Scientist: One glutamate stands out on this target, a MaoC-like domain-containing protein from Actinomycetes: it sits in a strand at the centre of the site, with arginines nearby. What surrounds it, and what does our antibody put against it? Here are the sequences, numbered straight along each chain.

Target: MRDLYVGERLPELRLTVELGAMKVFSVLMADPNPIHFDPAHTAALGLGDRPVNQGTLTLSYPVDALLAVLDDPARIRRVRCRFAGSVVADDVVTAGGEVTARHPTGATVSIWLDVEGRGRVLTGEVDVDLS

Starting VH and VL: VH: QVQLTESGPGLVAPSQSLSITCTVSGFDFNKRAVHWVRQPPGKGLEWLVVIFSHGKTSYNSALKSRLSISKDNSKSQVFLKMNSLQTDDTAMYYCARQHETLYWGQGTTLTVSS VL: DIELTQSPATLSVTPGDSVSLSCRASQSIYDGLHWYQQKSHESPRLLIKYASKLESGIPSRFSGSGSGTDFTLSINSVETEDFGMYFCQQEGYPPLTFGGGTKLEIK

A model of the two together, with the target as the first chain:
């Protein structure tokens, strides 16, 4: 596992949010809420005609960008985040992060998710164990 | 070659405000953090502030009320502003790029005197 | 804030002497300590990164050791160009902090 240094940028992760993955995630989490898979339901709620991505799945994208430089997901000790907007099916998103602190046994990493055409919808901080 | 060049007014009267500019070349400016550090004559180094590549800032808590940092990515410039100058703000001011460790500019002298 | 205490404040030596400079952190910083040299009227120059890793282009007479709270910069057989100030720096949680420096001067 390589060391992290303050000011280091994570490799960017760009992907398209796929409805198929959202449906699988709903099953895995036992989350039957139709806003995640039914366009007619989201339209009826005034959320647009595309299913809304689960918040935990949305958070997983910048976490995956961090995992690209870690050898073990167990090193992630705490994630704090704020959502400034929704992510919907077929959005193109870019996940990133930057190391903002390094201390004896770990690091603090700022993370974010941008939606192409709409900007930043998620920011967060992750405490990482590097011992 | 990485270069950082500080420029500022040189001499400023007490109670006034100033801006010092760091101009950077030789690396991807929008992917690196930049710090300001000062050194009073004959004394040690005092960290002032960082601006991270994504825009987050962190300030020396004793000086936070008088400092601000900003940057212009299109010009590869970082700006340090300092208000309410006192004579003990007289120092050499350095900008430094962080990539693992600090790479230092040449510094610019600020003298605060009536 | 992490305080770094350097000792001695001044070290007077004759060229050819071998010396050790001390830096102590107020709490553990593991290996997150760097050493810089600053000659008169110059900006700091990196010598050692991460306690013990010699920077490219720095003479092998310089070495670093330690971890946790106690760190040492060693200069084996001091040369005339080595006189000047030496600072340690921790890179951890902002604020970055520096030691007060050790002046290496000719006896």
């Amino acid at each position: 596992m390589r060391d992290l240094y303050v000011g280091e940028r994570l490799p960017e992760l760009r992907l398209t949010v796929e409805l198929g993955a959202m449906k699988v995630f709903s099953v895995l989490m036992a989350d039957p809420n139709p806003i995640h898979f039914d366009p007619a339901h989201t339209a009826a709620l005034g959320l647009g005609d595309r299913p809304v991505n689960q918040g935990t799945l949305t958070l997983s994208y910048p976490v995956d960008a961090l995992l690209a430089v870690l050898d073990d997901p167990a090193r992630i000790r705490r994630v704090r985040c704020r959502f400034a907007g929704s992510v919907v099916a077929d959005d193109v998103v870019t996940a990133g992060g930057e190391v903002t602190a390094r201390h004896p046994t770990g690091a603090t990493v700022s993370i974010w998710l941008d939606v192409e055409g709409r900007g930043r919808v998620l920011t967060g901080e992750v405490d990482v164990d590097l011992s | 070659q990485v270069q950082l060049t500080e420029s500022g007014p040189g001499l400023v009267a007490p109670s006034q405000s100033l801006s010092i500019t760091c101009t950077v070349s030789g690396f991807d400016f929008n992917k690196r953090a930049v710090h300001w550090v000062r050194q009073p004559p004959g004394k040690g180094l005092e960290w002032l502030v960082v601006i991270f590549s994504h825009g987050k800032t962190s300030y020396n808590s004793a000086l936070k009320s008088r400092l601000s940092i900003s940057k212009d990515n299109s010009k590869s410039q970082v700006f340090l502003k300092m208000n309410s100058l006192q004579t003990d703000d007289t120092a050499m001011y350095y900008c430094a790029r962080q990539h693992e460790t600090l790479y230092w500019g040449q510094g610019t002298t600020l003298t605060v005197s009536s | 804030d992490i305080e770094l205490t350097q000792s001695p404040a001044t070290l007077s030596v004759t060229p050819g002497d071998s010396v050790s400079l001390s830096c102590r952190a107020s709490q553990s910083i593991y290996d997150g300590l760097h050493w810089y040299q600053q000659k008169s009227h110059e900006s700091p120059r990196l010598l050692i990164k991460y306690a013990s890793k010699l920077e490219s282009g720095i003479p092998s007479r310089f070495s670093g050791s330690g971890s946790g709270t106690d760190f040492t910069l060693s200069i084996n057989s001091v040369e005339t160009e080595d006189f000047g100030m030496y600072f340690c720096q921790q890179e951890g949680y902002p604020p970055l902090t520096f030691g007060g420096g050790t002046k290496l001067e000719i006896k």

Colleague: That glutamate is E98. In the starting model, VH meets it with three neighbours in CDR-H2: F52 lies against it and against V6, G7 and T100 of the target, while S53 and H54 hydrogen-bond to it. VH K56 forms a salt bridge with target E125. CDR-H3 reaches target Y5 and V6, and VL covers the stretch from A101 to P104. Structures and outcomes alike are computed: each substitution is judged by how well a structure prediction model rates the resulting interface, and nothing is measured. Whether any version really binds is unknown.

Scientist: The first round is a single substitution in CDR-H3, E100Y in VH. How does it fare?

Colleague: It is predicted to be harmful, by a large margin, so the starting design remains the parent. E100 lies against target Y5. With tyrosine there, the model no longer settles on a placement for the antibody, so there are no new contacts to read. Two aromatic rings might have been expected to get along, so perhaps the added bulk is the problem, but the contacts don't settle it.

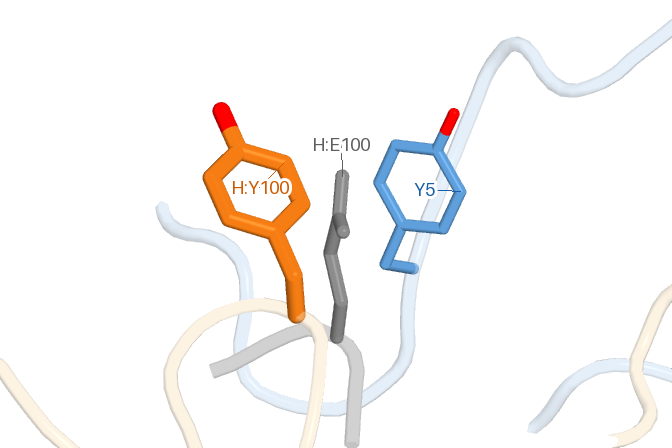
Close-up of VH E100Y beside target Y5, with the old side chain in gray, the new one in orange and the target in blue. In every panel, a dashed line is a polar contact in that particular model; the discussion ignores those that don't recur across predictions.

Scientist: Next, two substitutions together: S53E in CDR-H2 of VH and P94S in CDR-L3 of VL.

Colleague: Predicted affinity falls sharply, and neither is kept. S53 hydrogen-bonds to target R9 and E98, and its backbone also bonds to E98; VL P94 only grazes T100. The variant has no trustworthy placement. A glutamate so near E98 probably meets like-charge repulsion, though this round can't separate it from P94S.

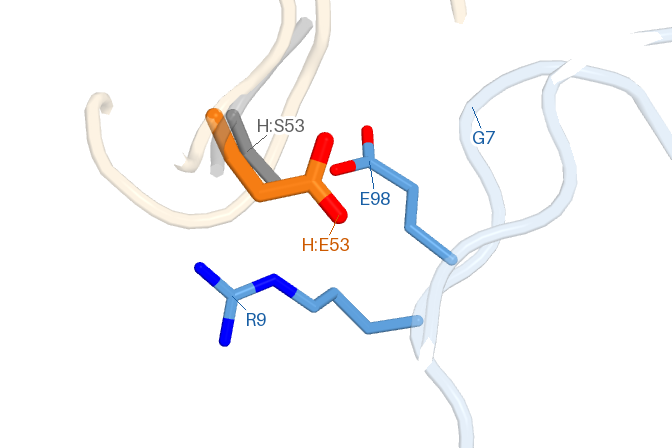
Close-up of VH S53E, laid onto the earlier design's pose, with target G7, R9 and E98.

Scientist: Now V34I in CDR-H1 of VH, with Y93E in CDR-L3 of VL.

Colleague: This pair is a better predicted binder, and both substitutions enter the parent. VH position 34 has no steady contact with the target before or after. At VL 93, tyrosine's packing against A101 disappears, but the backbone pairing with target R102 stays. Elsewhere, VH K31 now lies against R9. An acidic side chain may suit the basic surroundings of R102, but the two substitutions came together and neither can claim the gain.

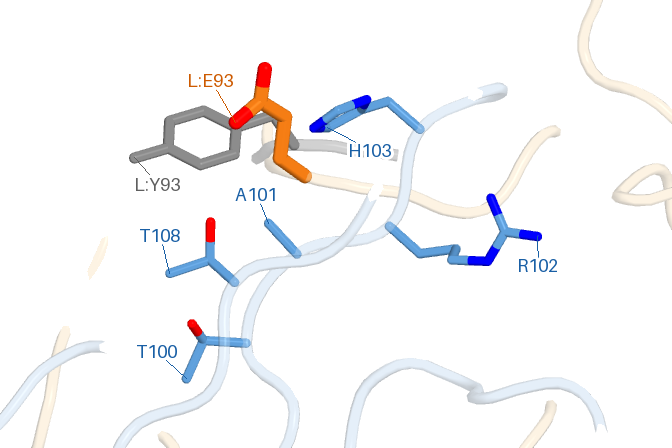
Close-up of VL Y93E with target T100, A101, R102, H103 and T108.

Scientist: From that parent, three at once: H99W in CDR-H3 of VH, plus G92Q and E93Y in CDR-L3 of VL.

Colleague: A far poorer predicted binder, so the parent stands. In it, VH H99 rests on target Y5, VL G92 lightly touches V6, A101 and R102, and VL E93 pairs with R102 through its backbone. None of this can be traced in the variant, whose placement is unreliable. The starting design already carried tyrosine at 93, so the bulk added at the other two positions is the likelier trouble, but nothing here isolates it.

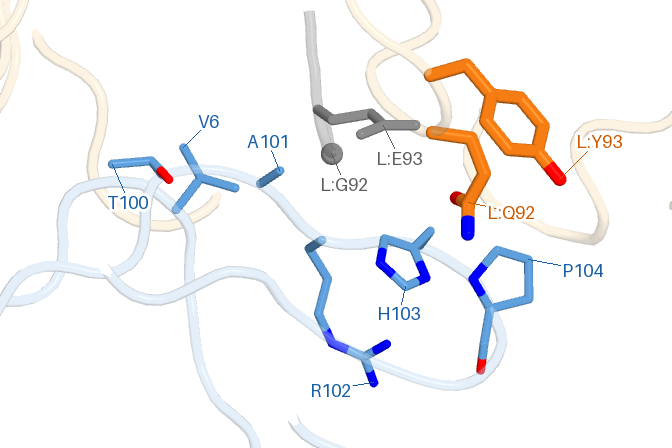
Close-up of VL G92Q and E93Y with target V6, T100, A101, R102, H103 and P104.

Scientist: A single substitution in CDR-L1 of VL, then: G32H.

Colleague: Predicted affinity rises, and histidine joins the parent. Glycine has no side chain and makes no steady contact here; histidine lies against target R102. VL E93 also gains a hydrogen bond to H103. The simplest inference is that the new side chain fills space glycine leaves empty.

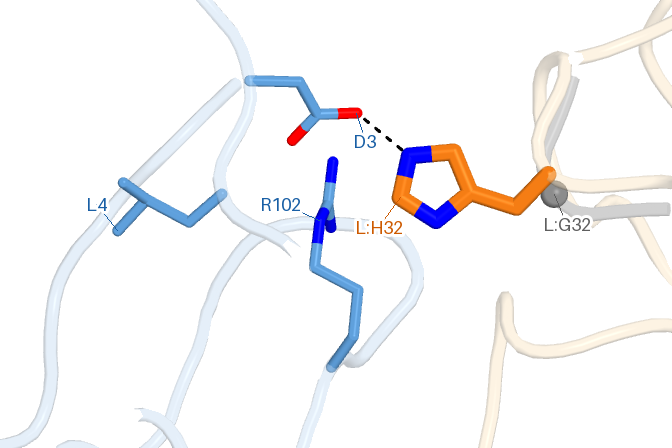
Close-up of VL G32H with target D3, L4 and R102.

Scientist: Three more in VL: Y30E in CDR-L1, with E93Y and P94L in CDR-L3.

Colleague: The trio is predicted to be helpful, and all three are carried forward. Y30 packed against target P104, whereas E30 forms a salt bridge with R102. Y93 gives up glutamate's hydrogen bond to H103 but covers R102, H103 and P104. At 94, contact moves from A101 with proline to V6 with leucine. One loss is that VH Q98 no longer lies against V6. Opposite charges at E30 and R102 offer a plausible reason, but the credit has to be shared.

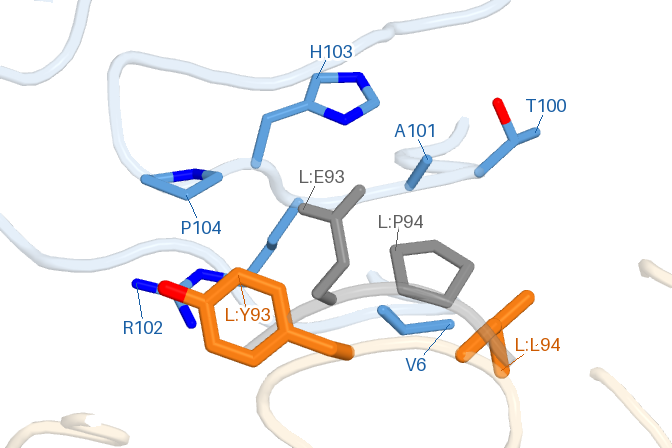
Close-up of VL E93Y and P94L with target V6, T100, A101, R102, H103 and P104.

Scientist: Next is F52W in CDR-H2 of VH, with Y93L and L94M in CDR-L3 of VL.

Colleague: Predicted to be harmful, and strongly so; the parent is unchanged. F52 spans V6, G7, E98 and T100, Y93 covers R102, H103 and P104, and L94 meets V6. The model finds no dependable arrangement for the variant. Tryptophan may be too large for phenylalanine's place, and leucine gives up tyrosine's aromatic ring, but the three can't be told apart.

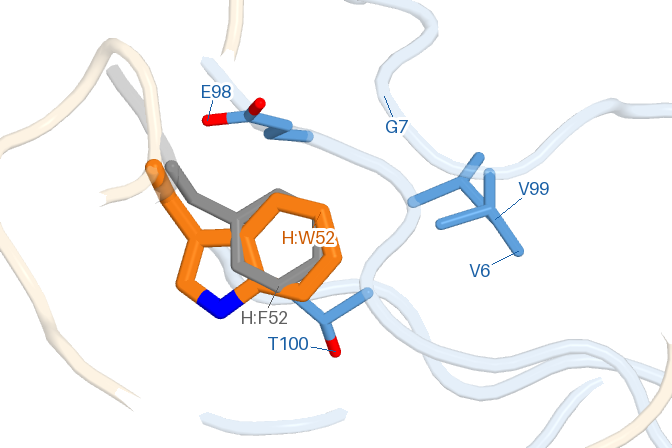
Close-up of VH F52W with target V6, G7, E98, V99 and T100.

Scientist: One small change in CDR-L3 of VL: G92A.

Colleague: It is predicted to be harmless, about level with the parent, which keeps its glycine. The backbone of residue 92 bonds to target R102 either way, and a methyl group is little to accommodate. A backbone bond from VH N30 to R9 drops out, apparently at no real cost.

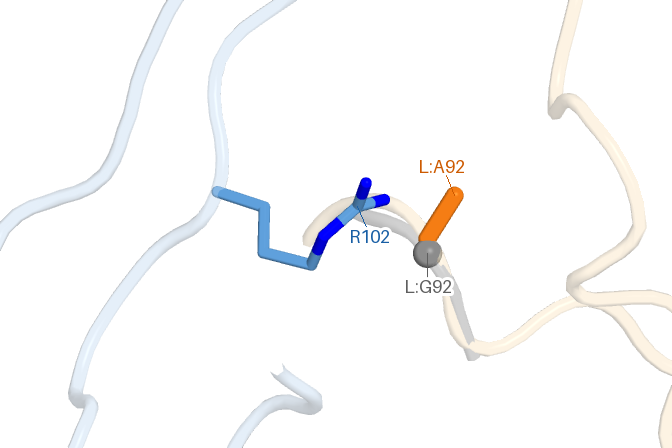
Close-up of VL G92A with target R102.

Scientist: Now one in each chain: H99K in CDR-H3 of VH and L96F in CDR-L3 of VL.

Colleague: Together they make a better predicted binder, and both are adopted. VH 99 has only a slight touch on target Y5, and lysine adds a faint one on V6. VL L96 has no steady contact, while F96 lies against V6, and VH Q98 regains its packing there. The bond from VH N30 to R9 is lost. The larger aromatic side chain probably reaches what leucine could not, though the lysine may contribute.

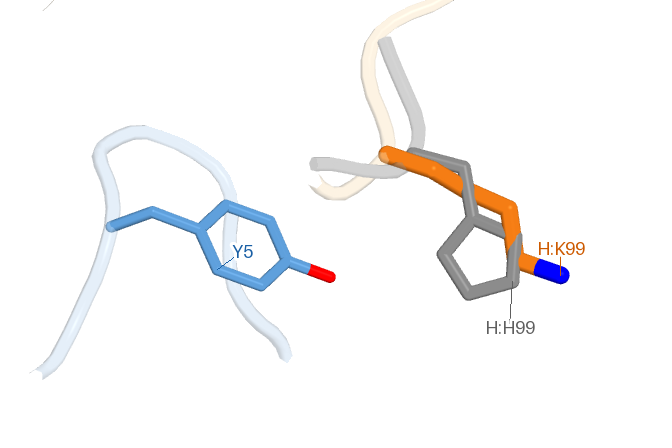
Close-up of VH H99K with target Y5.

Scientist: S53E in VH again, this time alone and on the current parent.

Colleague: Predicted affinity drops steeply once more, so serine stays. It still bonds to target R9 and E98, and with glutamate the placement is again lost. With no partner to share the blame, the substitution itself is harmful here, and repulsion from E98 remains the likeliest reason.

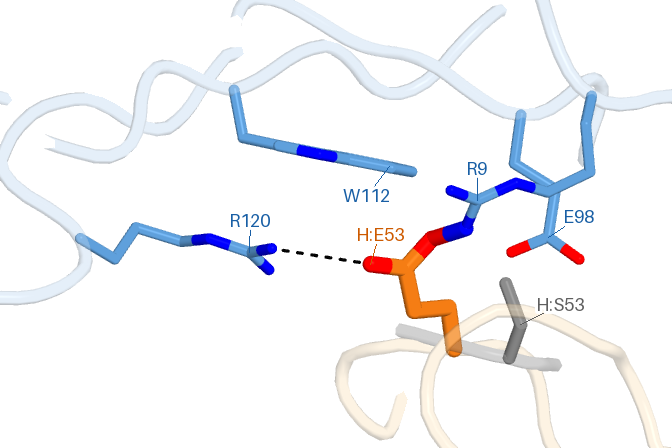
Close-up of VH S53E with target R9, E98, W112 and R120.

Scientist: Three in VL: Y50E in CDR-L2, with L94V and F96L in CDR-L3.

Colleague: Much poorer as a predicted binder, and none is kept. Y50's faint touch on target Y5 goes, V94 still lies against V6, and L96 loses the V6 contact that F96 makes. VH N30 recovers its backbone bond to R9. Less hydrophobic cover on V6 may be part of it, but these losses look small for so large a fall, and the contacts don't fully explain it.

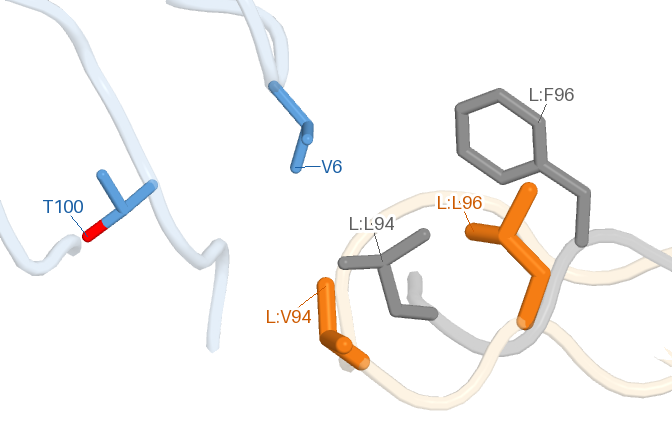
Close-up of VL L94V and F96L with target V6 and T100.

Scientist: And F96D alone, in CDR-L3 of VL?

Colleague: Harmful according to the prediction, though less severely, and F96 remains. Aspartate makes no steady contact, and neighbouring L94 loses its hold on target V6 too. Backbone bonds from VH N30 to R9 and between VL G92 and R102 appear, without making up for it. A charged side chain is a poor match for a hydrophobic valine.

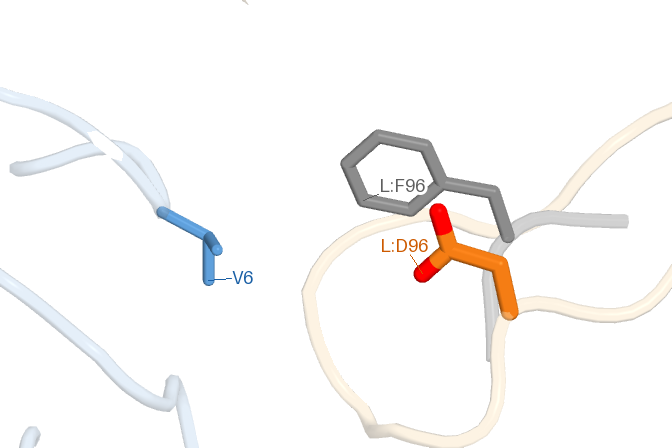
Close-up of VL F96D with target V6.

Scientist: Then H54Q in CDR-H2 of VH, paired with G92A in VL.

Colleague: No real change is predicted, so the parent keeps both residues. H54 bonds to target E98 and S110 and packs against both and W112. Q54 gives up E98 and S110, stays against W112 and bonds to R120. One polar side chain seems to replace another by finding a different partner. A92 keeps the backbone bond to R102.

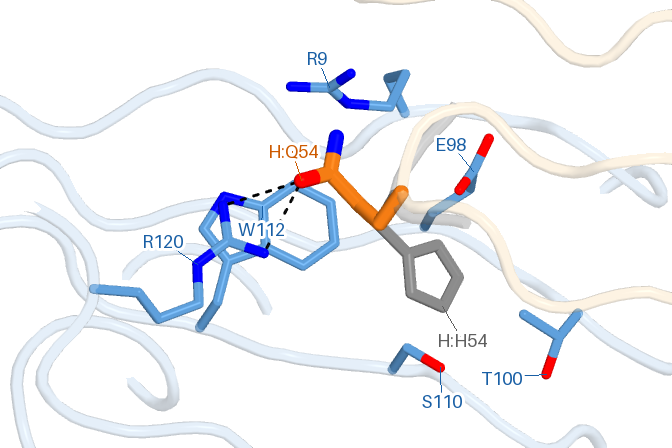
Close-up of VH H54Q with target R9, E98, T100, S110, W112 and R120.

Scientist: H54Q once more, now with D28E in CDR-H1 of VH.

Colleague: Harmless again, roughly equal to the parent, and not carried forward. Residue 28 has no steady contact as aspartate or glutamate, which share the same charge. Q54 makes the same exchange as before, trading E98 and S110 for R120.

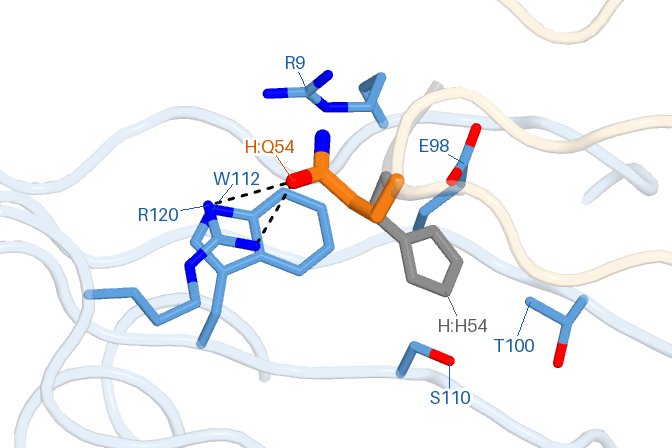
Close-up of VH H54Q, from the pairing with D28E, with target R9, E98, T100, S110, W112 and R120.

Scientist: That was the last round. Which design comes out on top?

Colleague: The parent from the H99K and L96F round, a far better predicted binder than the start. It carries V34I and H99K in VH, and Y30E, G32H, P94L and L96F in VL, with VL 93 back to tyrosine.

Final VH and VL: VH: QVQLTESGPGLVAPSQSLSITCTVSGFDFNKRAIHWVRQPPGKGLEWLVVIFSHGKTSYNSALKSRLSISKDNSKSQVFLKMNSLQTDDTAMYYCARQKETLYWGQGTTLTVSS VL: DIELTQSPATLSVTPGDSVSLSCRASQSIEDHLHWYQQKSHESPRLLIKYASKLESGIPSRFSGSGSGTDFTLSINSVETEDFGMYFCQQEGYLPFTFGGGTKLEIK

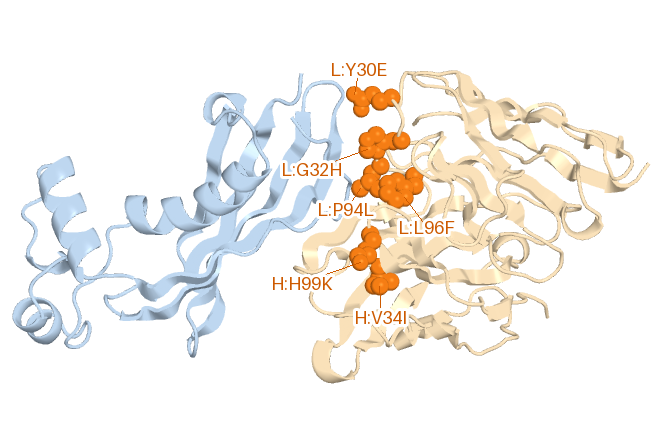
The whole final complex, with the target in pale blue, the binder in pale orange and the side chains that differ from the start as orange spheres.

Scientist: So what does this target want from a binder?

Colleague: Around E98, the predictions favor a small polar residue at VH 53, and glutamate there is to be avoided. VH 54 can be histidine or glutamine. Phenylalanine at VH 52 covers much of the site; tryptophan failed only in company, so that warning is tentative. VH E100 is worth keeping over tyrosine.

Target V6 wants hydrophobic cover. Phenylalanine suits VL 96 and aspartate does not, while leucine at VL 94 serves well, with valine and methionine unproven because they were never tried alone.

Around R102, histidine at VL 32 is favored over glycine. An acid at VL 30 looks promising for its salt bridge, though it arrived with other changes. VL 93 depends on context: glutamate and tyrosine each appear in improved designs. VL 92 tolerates alanine, and anything bulkier is doubtful.

VH K56, opposite target E125, was never varied, so its salt bridge is a sensible thing to preserve rather than a tested lesson.